The target is a HicB family protein from Aurantiacibacter.

Target sequence: MSETGRAFYCGIVEQGEDGFYISFPDLPGCVAAADDMQALAASAEAVLKLHLSGMLEDGESLPAPSDPLAIEADPDVAEVARLMVGADVTQSKVRVNVMFDRALLAAIDAASANRSRFLADAAREKLAGVA

Starting binder: MEIEVELEVEPRSGGGLYRGRALLDGDVKKIAIVAEPRQLPSAIEIIRRAFERDGISLRINVPDLPRLRQ

Computed backbone of the complex, before any changes:
Amino acid sequence: MSETGRAFYCGIVEQGEDGFYISFPDLPGCVAAADDMQALAASAEAVLKLHLSGMLEDGESLPAPSDPLAIEADPDVAEVARLMVGADVTQSKVRVNVMFDRALLAAIDAASANRSRFLADAAREKLAGVA
Amino acid sequence: MEIEVELEVEPRSGGGLYRGRALLDGDVKKIAIVAEPRQLPSAIEIIRRAFERDGISLRINVPDLPRLRQ
Repeated sequence: MSETGRAFYCGIVEQGEDGFYISFPDLPGCVAAADDMQALAASAEAVLKLHLSGMLEDGESLPAPSDPLAIEADPDVAEVARLMVGADVTQSKVRVNVMFDRALLAAIDAASANRSRFLADAAREKLAGVA
Repeated sequence: MEIEVELEVEPRSGGGLYRGRALLDGDVKKIAIVAEPRQLPSAIEIIRRAFERDGISLRINVPDLPRLRQ
């Protein structure tokens, strides 16, 4: 289990008539295009960030990344490369210091294996009620 | 099953970033594309291909850039 806040998704690169295209089997609606591979790497990071930020905005869990070696090749796709593109699942996380009542914090720790996740979930629930 | 999705241009992207959403049986399906307008048809086809593997047929509507008529 990674608490580092980074996950890499495998992008499948294919060549098309108008450039190179990268798609992510774990994120079927996520595609980037560019005229060359250097530009494609930048476009891939941008689209992955765009897609994942949308999932987080909607309160969705991010999918577990597939093993790139286990992803089946599609013979009808002109696949030219596979890229591991980084996604920081905690990119909007910051370290903060807060003061808590001792008894409350102890209760949180007893109810949760991960204090930070518990607090984040509680904050999301509270914010959903504000609108 | 066919689902219609409207792509929206992200503000201040200059037409290079697109996002779309659709509901399927209460689930939200998301689309995100980074592409030049000339590359958008191929990017859309790649997305349609991926969803068709799950039995979902997407009808993806593109905004009229750089003159949005809608």

All structures and binding outcomes here are computed predictions, not experimental measurements.

The Y18F+I47A+R49F variant is predicted to keep the affinity of the starting design, which remains the incumbent. Binder Ala47 no longer reaches target Val31, and Phe49 gives up a salt bridge to target Glu14, suggesting that neither contact is essential.

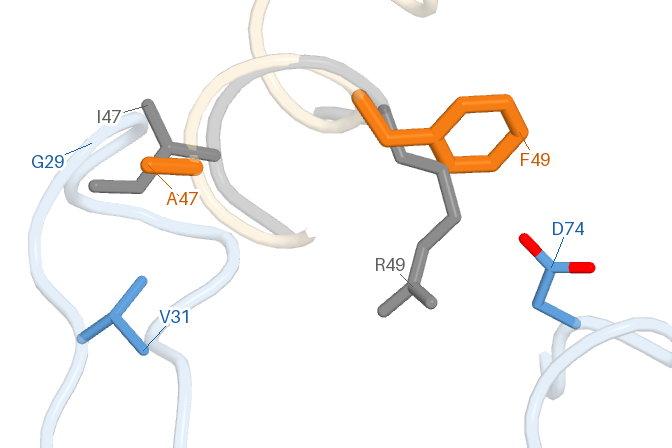
I47A and R49F near target Gly29, Val31 and Asp74, with old side chains gray, new ones orange and target residues blue. Each close-up shows one of several predicted models, with close polar atoms joined by dashes; the text follows the consensus of the predictions, so the two can differ.

K30L+V34M+Q39F, compared with the incumbent, produces equivalent predicted binding. Binder Leu30 forfeits salt bridges to target Asp58 and Glu60, Met34 preserves the backbone pairing between the chains, and Phe39 trades hydrogen bonds for packing. Losses and gains may cancel.

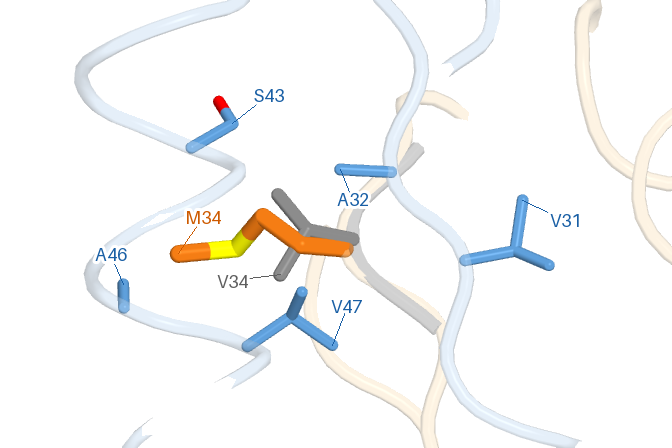
V34M beside target Ser43, Ala46 and Val47.

Once K30R+I31V is in the sequence, modelled affinity is higher, and this becomes the incumbent. Arg30 keeps lysine's salt bridges while adding packing against target His51 and a hydrogen bond to the Gly54 backbone. Binder Val31 only grazes the target, so arginine's broader head is the likelier cause, though neither swap is isolated.

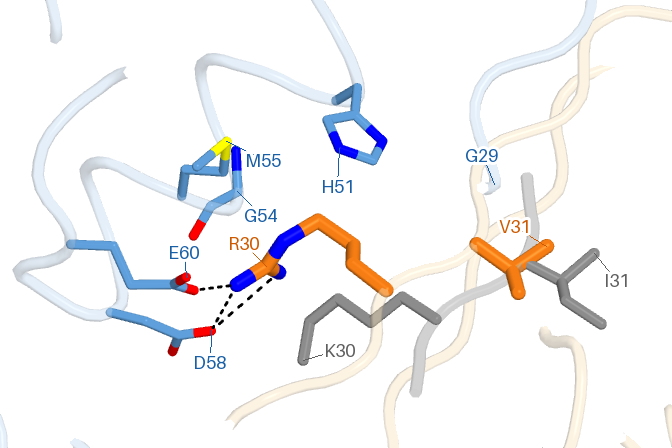
K30R and I31V with target His51, Gly54, Asp58 and Glu60.

Predicted affinity for R30Y+I46W+F51W is compromised. Binder Tyr30 packs broadly but cannot form salt bridges, and Trp46 loses target Tyr21 and Val31; either could be costly. Trp51 meets the same partners as phenylalanine.

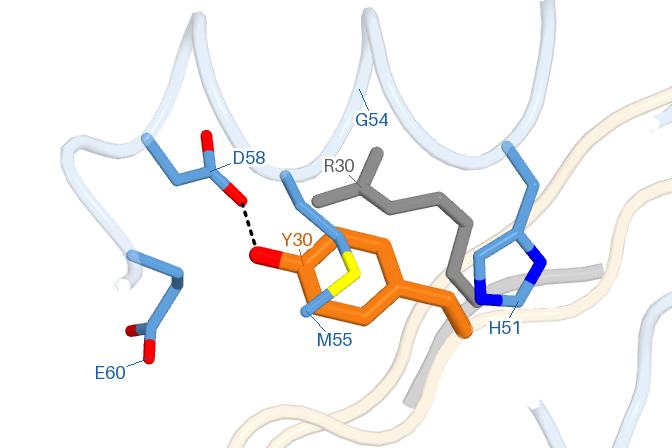
R30Y against target His51, Asp58 and Glu60.

The L17I+I33Y variant is expected to lose affinity. Tyr33 settles against target Val31, but binder Ile46 loses that residue and binder Val34 loses target Ala46. The larger ring may disturb neighboring packing.

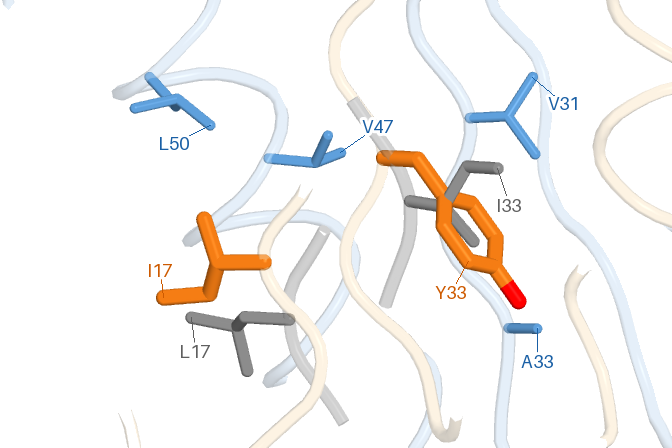
I33Y and L17I near target Val31, Val47 and Leu50.

Against the incumbent, R38K+Q39K yields equivalent computed binding. The salt bridge to target Asp35 passes from binder position 38 to 39, so either position appears able to supply the charge.

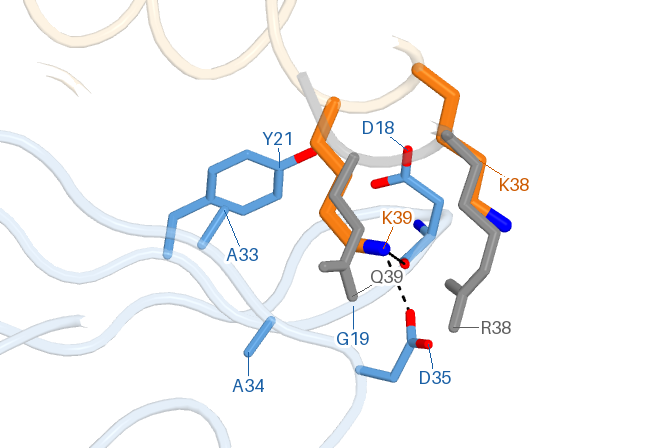
Q39K and R38K with target Asp18, Tyr21 and Asp35.

With I3V+A32S+S42R in place, predicted affinity is unchanged. Binder Ser32 adds a hydrogen bond to target His51, and Arg42 reaches target Glu14 and the Gln15 backbone. The contacts do not explain why these additions bring no gain.

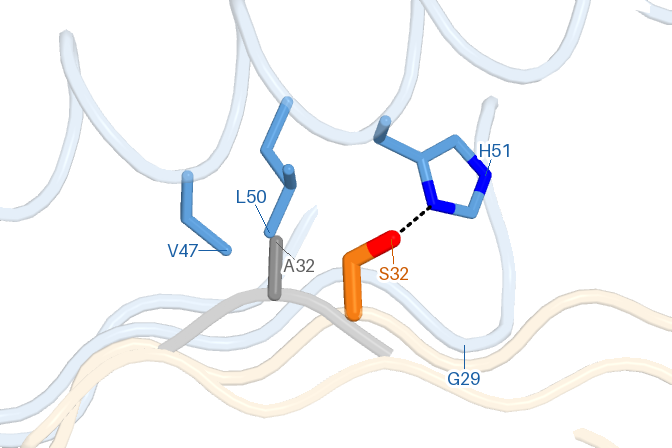
A32S beside target Leu50 and His51.

Modelled affinity for S42D+A43V+R53H is unaltered. Binder Asp42 hydrogen-bonds to target Tyr21 but approaches the like-charged Asp18. Val43 gains target Val31, while His53 reduces a salt bridge with target Asp74 to a hydrogen bond, plausibly an even exchange overall.

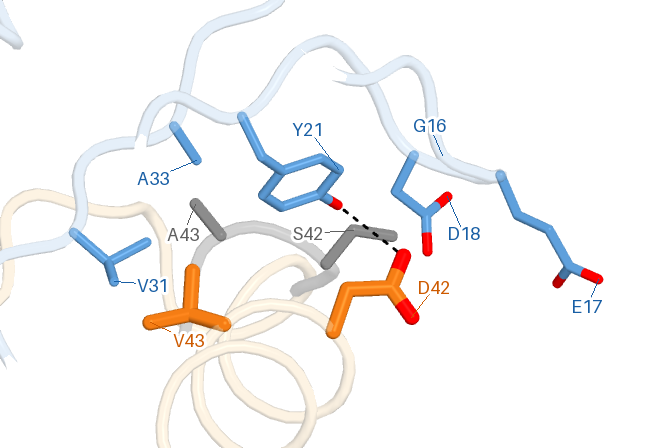
S42D and A43V near target Asp18, Tyr21 and Val31.

The V28I+Q39N+S42R variant is predicted to gain affinity and becomes the incumbent. The longer Ile28 rests against target Asp58 and Glu60, and Asn39 hydrogen-bonds to target Tyr21. Arg42 pairs with target Glu14 and the Gln15 backbone, beyond serine's reach. Since the earlier variant containing S42R brings no gain, any benefit from it may depend on its companions.

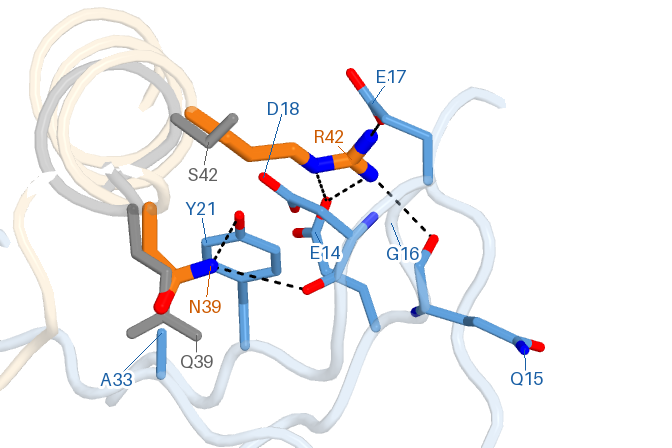
Q39N and S42R with target Glu14, Gln15, Asp18 and Tyr21.

I28V+A32S, compared with the new incumbent, produces looser predicted binding. Binder Val28 largely withdraws from target Asp58 and Glu60, while Ser32 again bonds to target His51. Serine is tolerated earlier, which points toward the lost packing.

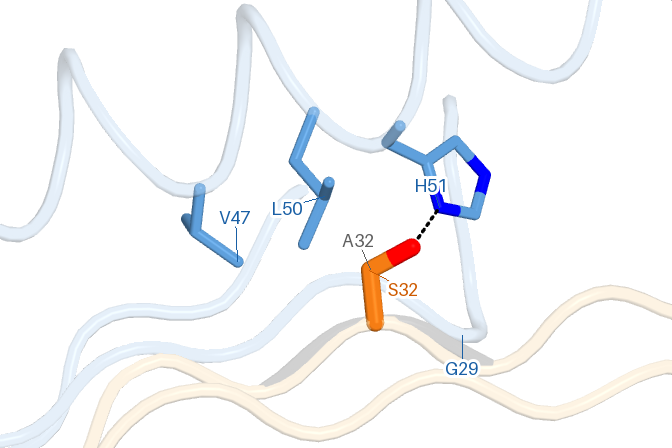
A32S near target Gly29, Leu50 and His51.

Once K29V+A50Q is introduced, expected affinity is unchanged. Binder position 29 makes no lasting target contact either way, and the new hydrogen bond from Gln50 to the backbone of target Gly29 may merely replace one to water.

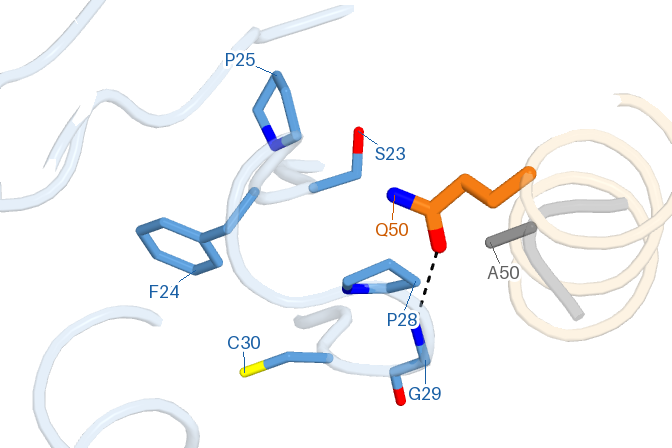
A50Q beside target Pro28 and Gly29.

Computed affinity for A32S+I47A is unaltered. Binder Ser32 bonds to target His51, and Ala47 relinquishes target Val31. Seeing serine tolerated again strengthens the inference that I28V causes the earlier decline.

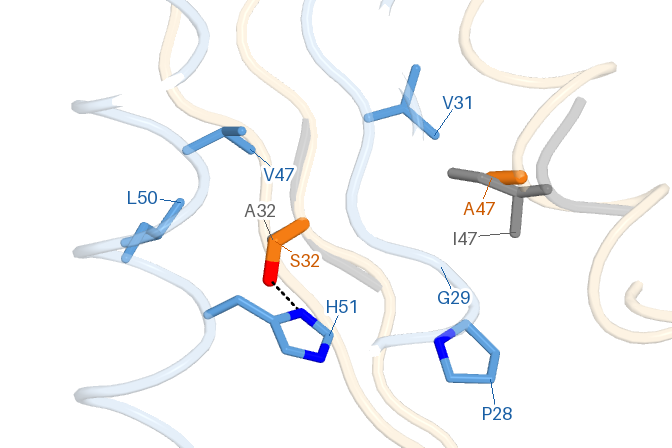
A32S and I47A with target Gly29, Val31 and His51.

The V31P+A32D+A50P variant is modelled to lose affinity. Contacts at the swapped positions change little and do not explain this. Prolines may strain the binder's strand and helix, and Asp32 may pay for placing a charge against target Leu50.

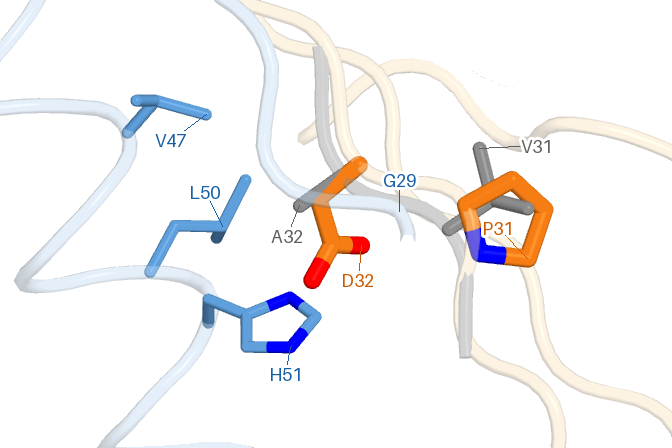
A32D and V31P near target Gly29, Leu50 and His51.

Relative to the incumbent, L17N+R19E+R53Q gives equivalent predicted binding. Binder Asn17 eases off target Leu50, Glu19 gains a salt bridge to target Arg117, and Gln53 holds target Asp74 by a hydrogen bond instead of a charge pair. These positions appear permissive.

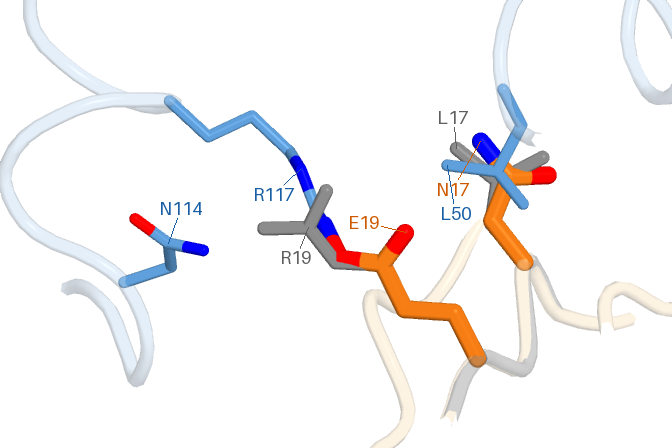
R19E and L17N with target Leu50 and Arg117.

With I47A+A50Q in the sequence, modelled affinity is unchanged. Binder Gln50 bonds to the backbone of target Phe24 and Gly29, while Ala47 again loses target Val31. The result agrees with earlier variants carrying either swap.

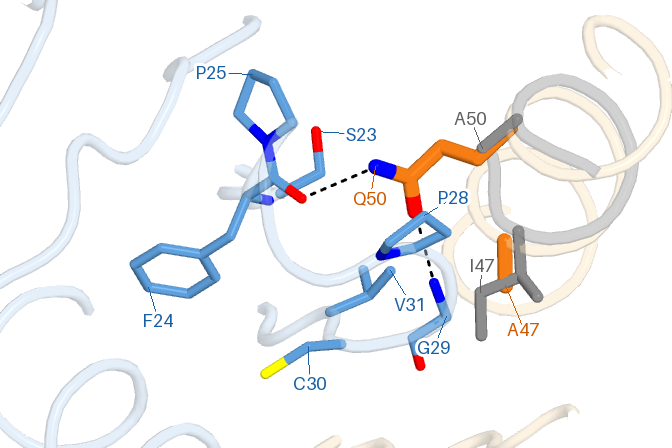
A50Q and I47A near target Phe24, Gly29 and Val31.

Expected affinity for R12Y+R42Q is compromised. Binder Tyr12 gains target Leu50, but Gln42 exchanges its links to target Glu14, Gln15 and Gly16 for a hydrogen bond to the Glu17 backbone. This suggests that Arg42 matters in the incumbent, although the loop swap at position 12 could also contribute.

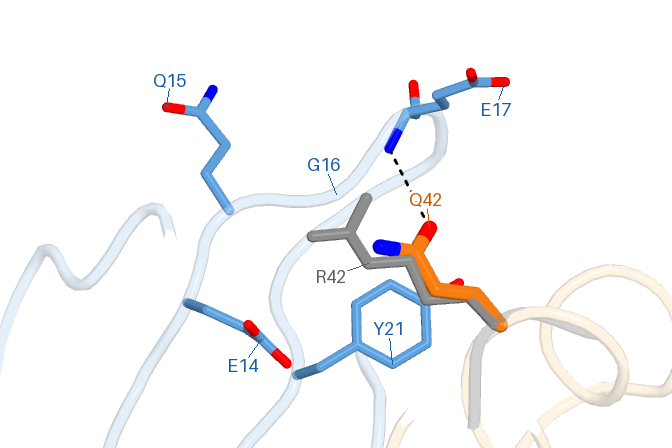
R42Q beside target Glu14, Gln15, Glu17 and Tyr21.

The Y18D+R30Q variant is predicted to lose a great deal of affinity. Binder Gln30 abandons target Met55 and the salt bridges to Asp58 and Glu60. Yet the earlier Leu30 variant sheds those bridges without evident cost, so binder Asp18 may share responsibility: it scarcely meets the target, but aspartate is poorly suited to a strand.

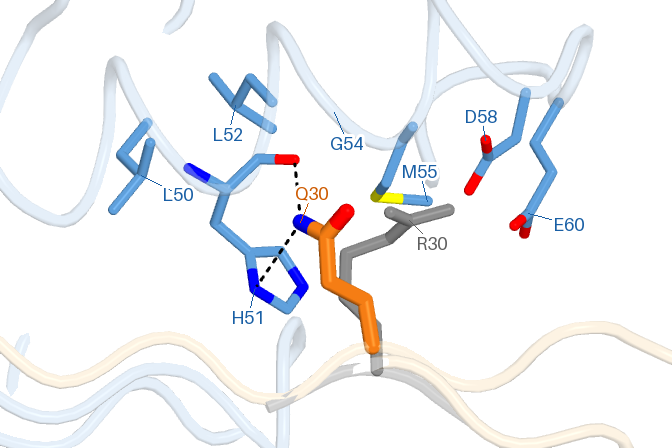
R30Q with target His51, Met55, Asp58 and Glu60.

L17W+V34Y, set against the incumbent, produces looser computed binding. Binder Trp17 spreads from target Leu50 onto Ala46 and Val47, while Tyr34 keeps its backbone pairing but loses target Ala46. The two rings may compete for the same helix surface.

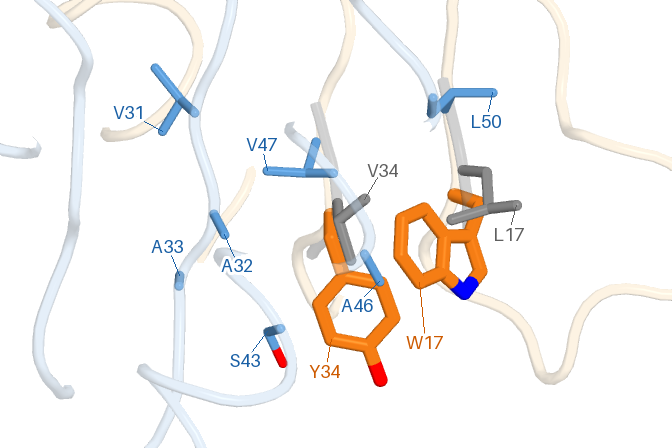
V34Y and L17W against target Ala46, Val47 and Leu50.

The best design overall carries K30R+I31V and V28I+Q39N+S42R. It is predicted to bind more tightly than the start, through a confidently modelled interface.

Final binder: MEIEVELEVEPRSGGGLYRGRALLDGDIKRVAIVAEPRNLPRAIEIIRRAFERDGISLRINVPDLPRLRQ

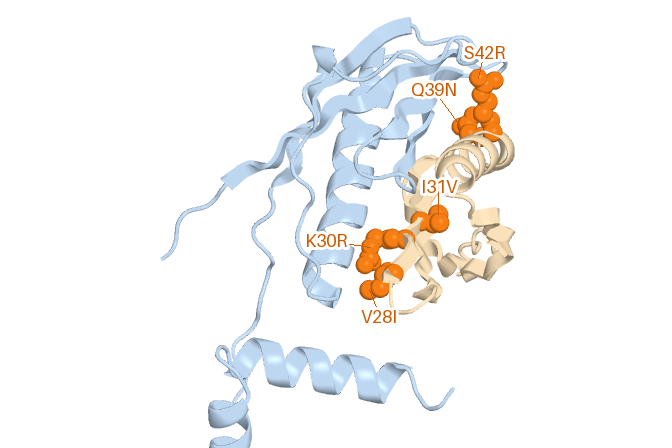
The final complex, with the target pale blue, the binder pale orange and side chains that differ from the start as orange spheres.

The predictions favor a binder strand whose positions 32 and 34 pair with the backbone of target Gly29, Val31 and Ala33. Alanine or serine fits at 32, and valine or methionine at 34. Nearby, the target's acidic Asp58 and Glu60 are best met by binder Arg30, with Ile28 packing alongside. On the binder helix, the favored arrangement places polar Asn39 and aliphatic Ile46 against target Tyr21, with Arg42 reaching target Glu14. Binder positions 19, 47, 49 and 53 tolerate the changes tried, and extra hydrogen bonds from 32 or 50 bring no evident reward.

Because the swaps come in groups, each preference is an inference. With that limit, the predictions argue against shortening binder Ile28, removing the arginines at 30 and 42, crowding large aromatics into 33, 34 or 46, and putting proline or aspartate into the interface strands or proline into the helix.